The target is a globin from Schistocephalus solidus: MAQLTEVQKTQLCVEWKQICKNKEDKYALGTEVFRLLFTKYPHYIRLFKRFRDLPNLDSIMQSAAFKAHAMRFIGAIDAIMENLDDESCLVELLKRLAEEHRPRGITENDFYKTLDVAYDALSPALKSDDARVALRQLFDTALSVIRQSLKEEDEKEREETAKSA

The starting design is a 66-residue minibinder: MSEKLRRRKGKRLATRLLFGEPSPEERAEILRFLRANFASYSDGEIARVFDLDAADVAEFRAALAE

In silico complex, binder last:
């Protein structure tokens, strides 16, 4: 089981800052993530009421609603990157991400598929193998935290149901 | 179960049913819960509580009628 070294964390953060410098970079990176996601798993489009009724993927990708979502997705990654050396804050960010998505019926497997696609979309923009390995390990770690958070939410709901019975 | 808890769980499960890809076993569990708790709700109540448009409500009804 691999842990991120300080060298790997530093290299990932340096390269991330180089490819995600501004709003235009965030839009481009986020657009590629969701282009691949919706190409590979078209059913996810239906989760997005604001653009799902547009006639095709090109129209969706041009919509303001899509751009806003792509920007928010990359913004979440930015926040994670800024906190690689602050484990408690990082874990809290990931728990809140899980909490925000659970009400929409999003499961651990949906997070896995999304992060897998995000890796494929983002890793080619990184220059070094160290950064790519670090990105993979970061996403694996994020999924582990998200999985545990979703499990805890399920148990809390089960307990609340038993009390109300 | 309190009505607030029931509606919250119902919204999550309805969204999973309509916009996710639940396994057949998961889908059956979802439908059992939704039938037991929301069959008496009007289409307007379903739309409001689950934040669904008319087409989604129609699909919801079709799924429950299976």
């Amino acid at each position: 089981m691999a842990q991120l070294t300080e060298v790997q964390k530093t290299q990932l953060c340096v390269e991330w800052k180089q490819i995600c410098k501004n709003k235009e970079d965030k839009y481009a990176l986020g657009t590629e993530v969701f282009r691949l996601l919706f190409t590979k798993y078209p059913h996810y489009i239906r989760l997005f009421k604001r653009f799902r009724d547009l006639p095709n993927l090109d129209s969706i990708m041009q919509s303001a609603a899509f751009k806003a979502h792509a920007m928010r997705f990359i913004g979440a990654i930015d926040a994670i990157m800024e906190n690689l050396d602050d484990e408690s804050c990082l874990v809290e960010l990931l728990k809140r991400l899980a909490e925000e998505h659970r009400p929409r019926g999003i499961t651990e497997n949906d997070f896995y598929k999304t992060l897998d696609v995000a890796y494929d979309a983002l890793s080619p923009a990184l220059k070094s193998d160290d950064a790519r390995v670090a990105l993979r390990q970061l996403f694996d770690t994020a999924l582990s935290v998200i999985r545990q958070s979703l499990k805890e939410e399920d148990e809390k709901e089960r307990e609340e149901t038993a009390k109300s019975a | 179960m309190s009505e607030k808890l029931r509606r919250r769980k119902g919204k999550r499960l309805a969204t999973r049913l309509l916009f996710g890809e639940p396994s057949p076993e998961e889908r059956a569990e979802i439908l059992r819960f939704l039938r037991a708790n929301f069959a008496s709700y009007s289409d307007g109540e379903i739309a409001r509580v689950f934040d669904l448009d008319a087409a989604d409500v129609a699909e919801f009804r079709a799924a429950l009628a299976e």

The binder lays its first helix across the site. Its M1, L5, R8 and K9 meet the target helix running from E157 to S164, while its R12, T15 and R16 cover target R102 to D110. Further along, binder L18, F19 and E21 sit by target H43, R46 and L47, and the acidic binder residues D51, D53, D56 and E59 face the target's basic R46, K49 and R52.

All structures and binding effects here are computed, not measured. Each step is compared with the reference, the best design so far, and only swaps that improve on it carry forward.

Once L5D is in the sequence, predicted affinity is about the same. The leucine rests against target E160, where aspartate brings a like charge. Binder R8 loses its salt bridge to E160, and M1 its backbone hydrogen bond to target S164, so these contacts look dispensable.

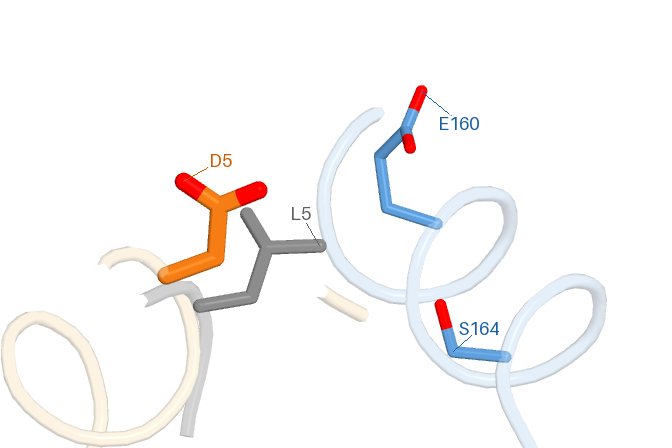
L5D near target E160 and S164, with the old side chain gray, the new one orange and target residues blue. Each close-up shows one of several predicted models, with close polar atoms joined by dashes; some don't hold up in repeat predictions, and the text doesn't count them.

In the R12Y+L18M+D56E variant, the binder's modelled hold is far weaker, and it has no reliable placement. In the reference, R12 pairs with target E157, the L18 backbone hydrogen-bonds to target R46, and D56 bridges target R46 and R52. Tyrosine removes a charge and glutamate shifts one outward, but no swap can be singled out.

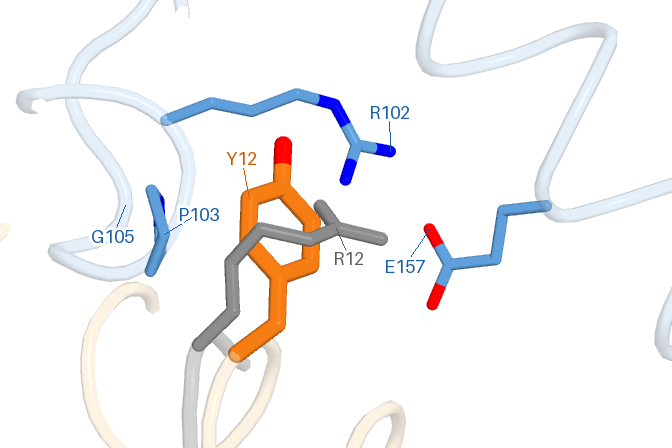
R12Y with target R102, P103, G105 and E157.

In silico, L5M+L18F+L52F should lower affinity sharply. L5 and L18 ordinarily touch target E160 and R46, and loop residue L52 only grazes target K49. The aromatic rings may be too bulky, though without a trustworthy complex that is a guess.

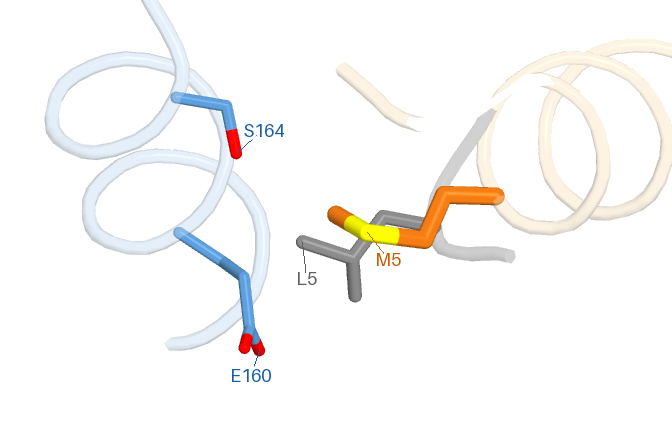
L5M with target E160 and S164.

With L5M+R12K in place, affinity is expected to be much lower, and no convincing binding mode emerges. Besides reaching target E157, R12 lies against target R102 and P103. Lysine keeps the charge but lacks arginine's reach and flat guanidinium group, a plausible cause that this step cannot separate from L5M.

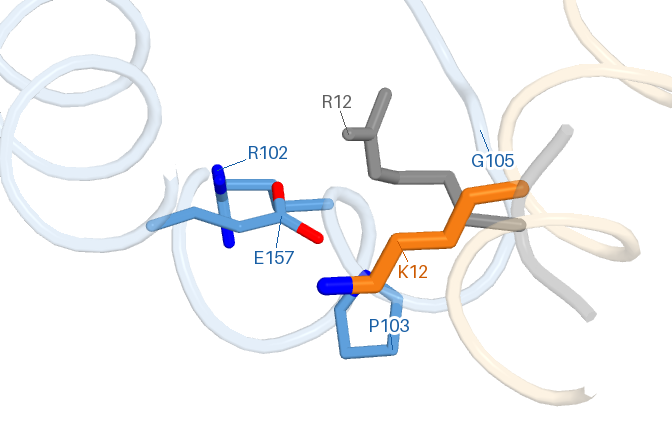
R12K with target R102, P103, G105 and E157.

In the M1E+E21R variant, the computed hold is essentially unchanged. The binder's first residue lets go of target T161 and S164, while R21 still leans on target H43 without the glutamate's hydrogen bond. Both loop positions seem permissive.

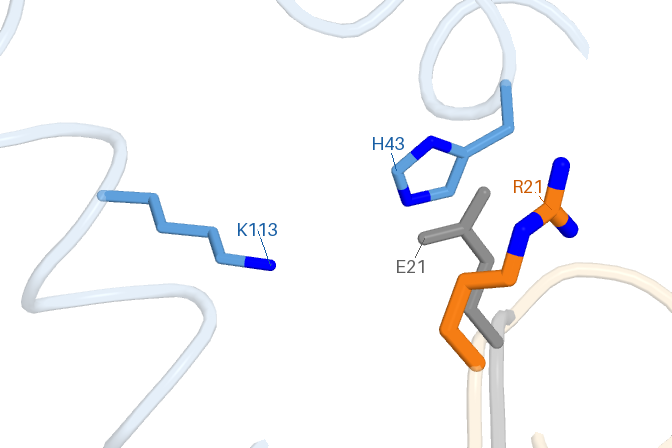
E21R with target H43 and K113.

In silico, R16K should cut affinity severely, leaving the binder without a dependable pose. R16 lies over target G105 and T107 and forms a salt bridge with D110. Since this lone swap preserves charge, arginine's shape or hydrogen bonding probably matters in this background.

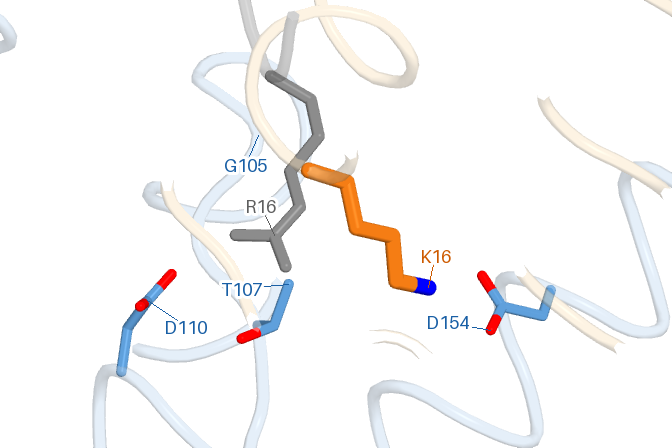
R16K with target G105, T107, D110 and D154.

Once K9R+F19V is introduced, predicted affinity is lower. R9 meets target E157 as the lysine does. At the end of the first helix, valine keeps the phenylalanine's contacts with target R46 and L47 but misses R52, and hydrogen bonds to target S164 and H43 disappear elsewhere. The smaller hydrophobic surface may be responsible, although K9R could contribute.

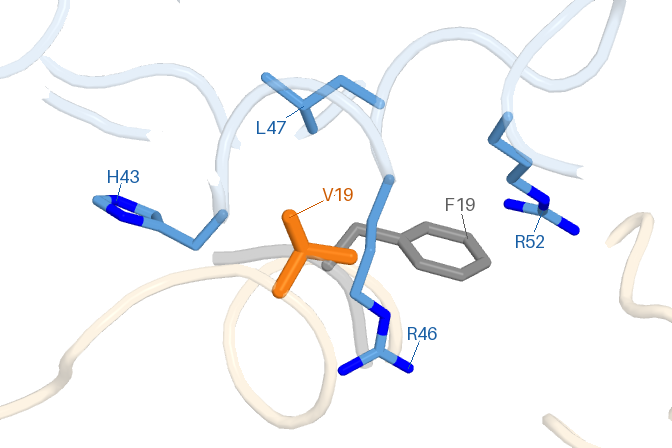
F19V with target H43, R46, L47 and R52.

In the E21D variant, the modelled grip is about the same. The shorter acid stays against target H43, giving up its hydrogen bond there and gaining a salt bridge to target K113, apparently an even trade.

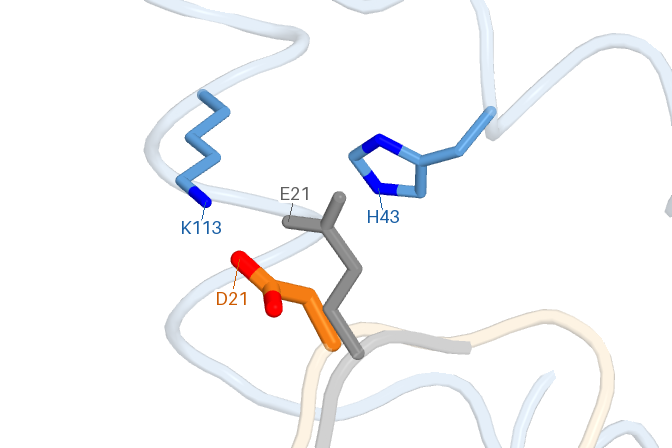
E21D with target H43 and K113.

By computation, M1N+K9N+R16N should weaken binding greatly, and the binder's position becomes uncertain. The original residues touch target T161, E157 and D110, respectively. A short, neutral asparagine cannot replace the R16 salt bridge, which echoes the sensitivity seen with R16K, but the other swaps may share the blame.

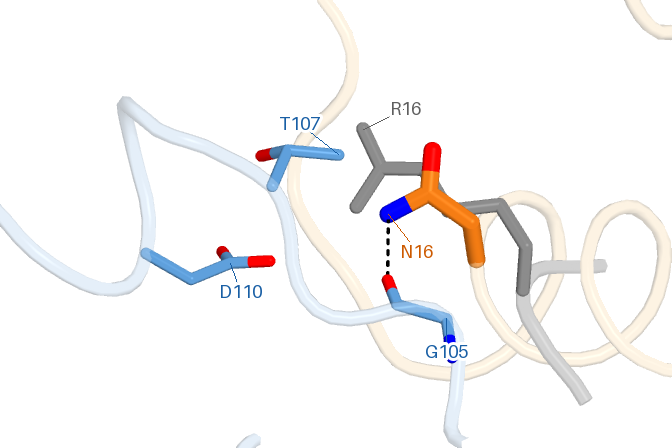
R16N with target G105, T107 and D110.

Once K11R+T15R is in the sequence, predicted affinity is higher, and this becomes the reference. On the first helix, position 11 still only brushes target P103, and position 15 still rests on target R104. Binder R8 actually loses its bridge to target E160, so the contacts do not explain the gain.

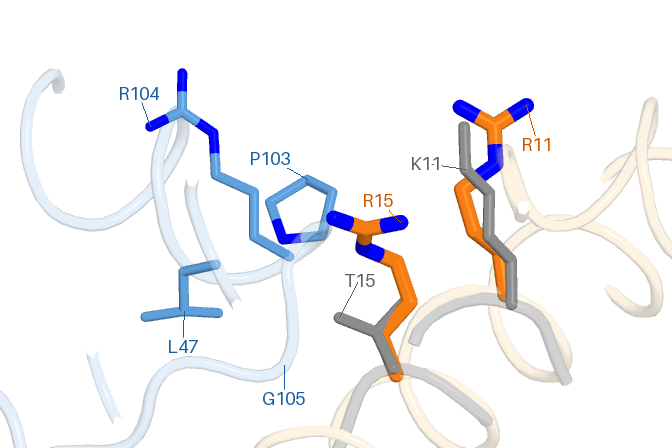
T15R and K11R with target L47, P103, R104 and G105.

In the R16Q+E21D variant, the computed hold is roughly unchanged. D21 leaves target H43 but retains the bridge to target K113 that E21 now makes. Glutamine covers target G105 and T107 as arginine does. In this reference R16 lacks its bridge to target D110, which may be why replacing it costs so much less than before.

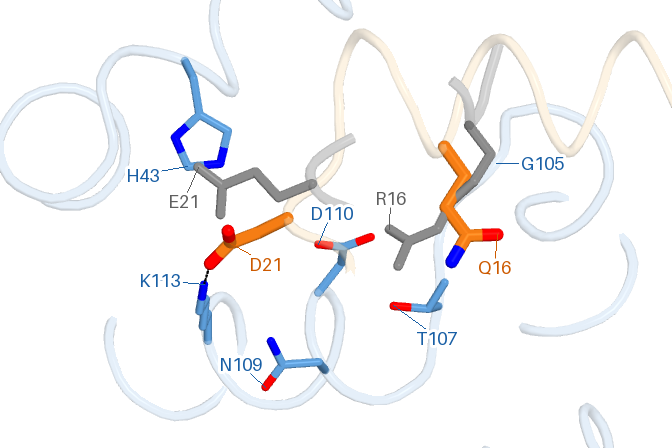
E21D and R16Q with target H43, G105, T107, D110 and K113.

In silico, G20L should raise affinity, and it joins the reference. The glycine, in the loop after the first helix, has no lasting contact with the target. Leucine settles against target Y44, L47, G105 and I106, probably burying a largely hydrophobic patch that glycine leaves uncovered. Binder R16 also gains a hydrogen bond to the G105 backbone, while E21 loses its bridge to target K113.

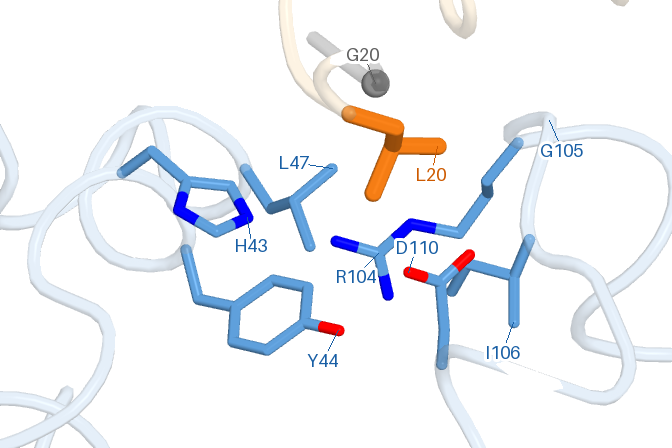
G20L with target Y44, L47, G105 and I106.

With E21N+A54G+R61A in place, expected affinity stays about level. Asparagine sits against target H43 just as glutamate does, again suggesting that charge there is optional. Binder positions 54 and 61, in the fourth helix, make no consistent target contact before or after.

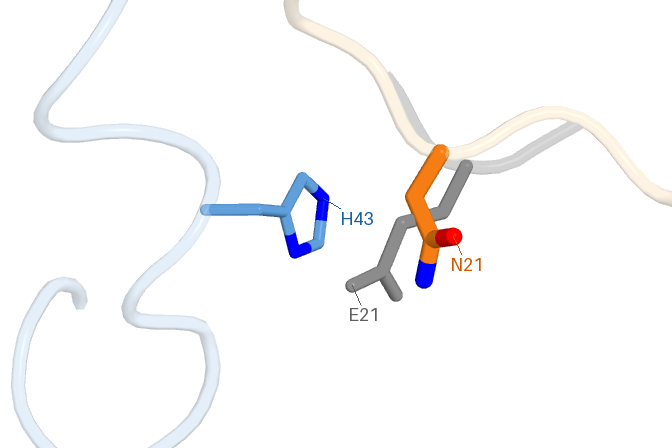
E21N with target H43.

In the L20Q+D51Y+D53R variant, the predicted hold is far weaker. Polar Q20 keeps target Y44 and L47 but loses G105 and I106. Y51 gives up the hydrogen bond and salt bridge to target K49. Binder R53 pairs with the target's own D53, yet brings a positive charge beside target R52, the aspartate's former partner. Binder R15 and F19 also lift off target R104 and L47, so the damage may have several sources.

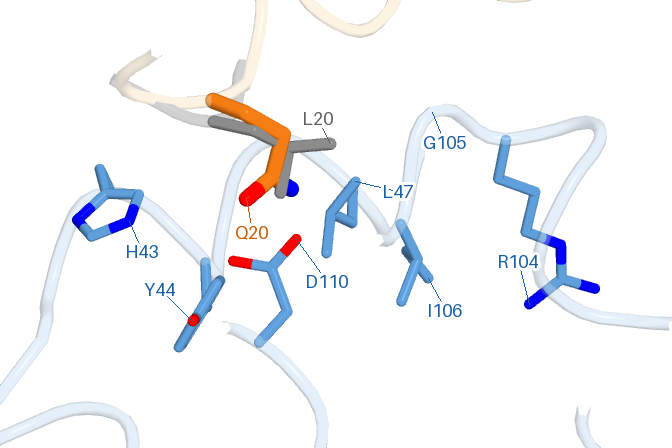
L20Q with target Y44, L47, G105 and I106.

In silico, L5M alone should not appreciably alter affinity. Methionine takes over the leucine's contact with target E160, and the binder's M1 backbone gains a hydrogen bond to target S164. This points to the accompanying swaps in the earlier L5M losses, although the background has since changed.

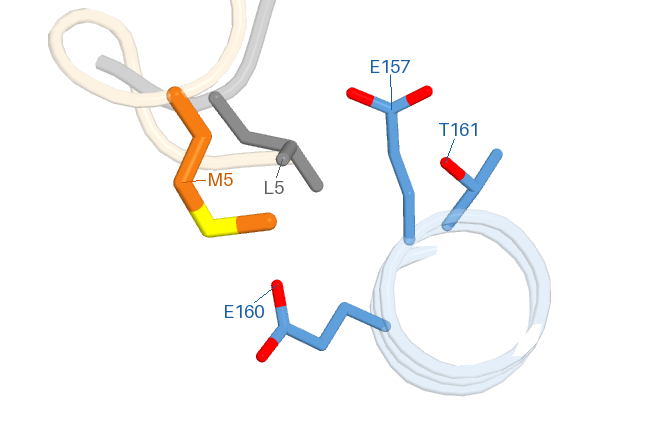
L5M with target E157, E160 and T161.

Once R32A+F50L+R61A is in the sequence, computed affinity is higher, giving a new reference. These positions, in the binder's second, third and fourth helices, have no persistent target contact in either form. Binder K9 gains a salt bridge to target E157, so the benefit may be indirect, perhaps through how the helices settle, and no single swap can be credited.

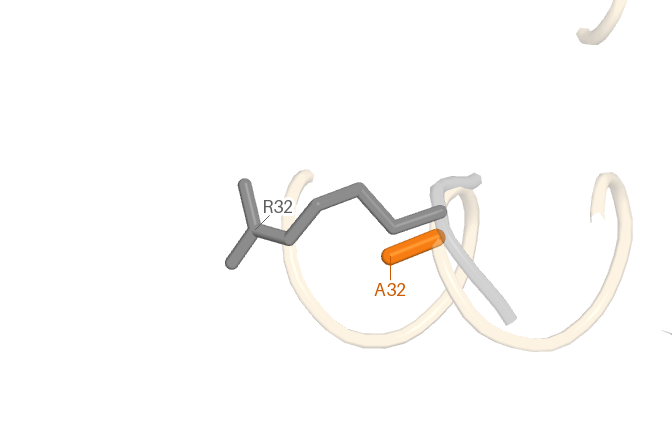
R32A, with no target residue near enough to draw.

The best design carries K11R+T15R+G20L+R32A+F50L+R61A and is predicted to bind far better than the start: MSEKLRRRKGRRLARRLLFLEPSPEERAEILAFLRANFASYSDGEIARVLDLDAADVAEFAAALAE

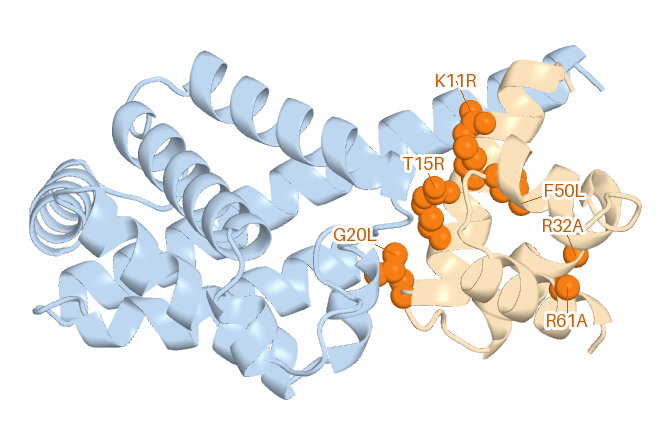
The final complex, with the target pale blue, the binder pale orange and side chains that differ from the start as orange spheres.

For this target, the predictions favor a basic first helix, a hydrophobic turn after it, and an acidic patch. In the helix, that means R12 reaching target E157 and R16 lying over target G105 and T107 toward D110, with R11 and R15 favored as a pair. At the turn, it means F19 against target R46 and L47, and L20 against target Y44, L47 and I106, the only gain traced to a single swap. Binder D51, D53, D56 and E59 complement target R46, K49 and R52, while binder positions 1, 5 and 21 tolerate variety.

The clearest thing to avoid is treating lysine as equivalent to arginine at position 16, and probably at 12, even though glutamine is tolerated at 16 in a later background. On the weaker evidence of combined swaps, the predictions also disfavor shrinking F19, replacing L18, making position 20 polar, or removing the acids at 51 and 53.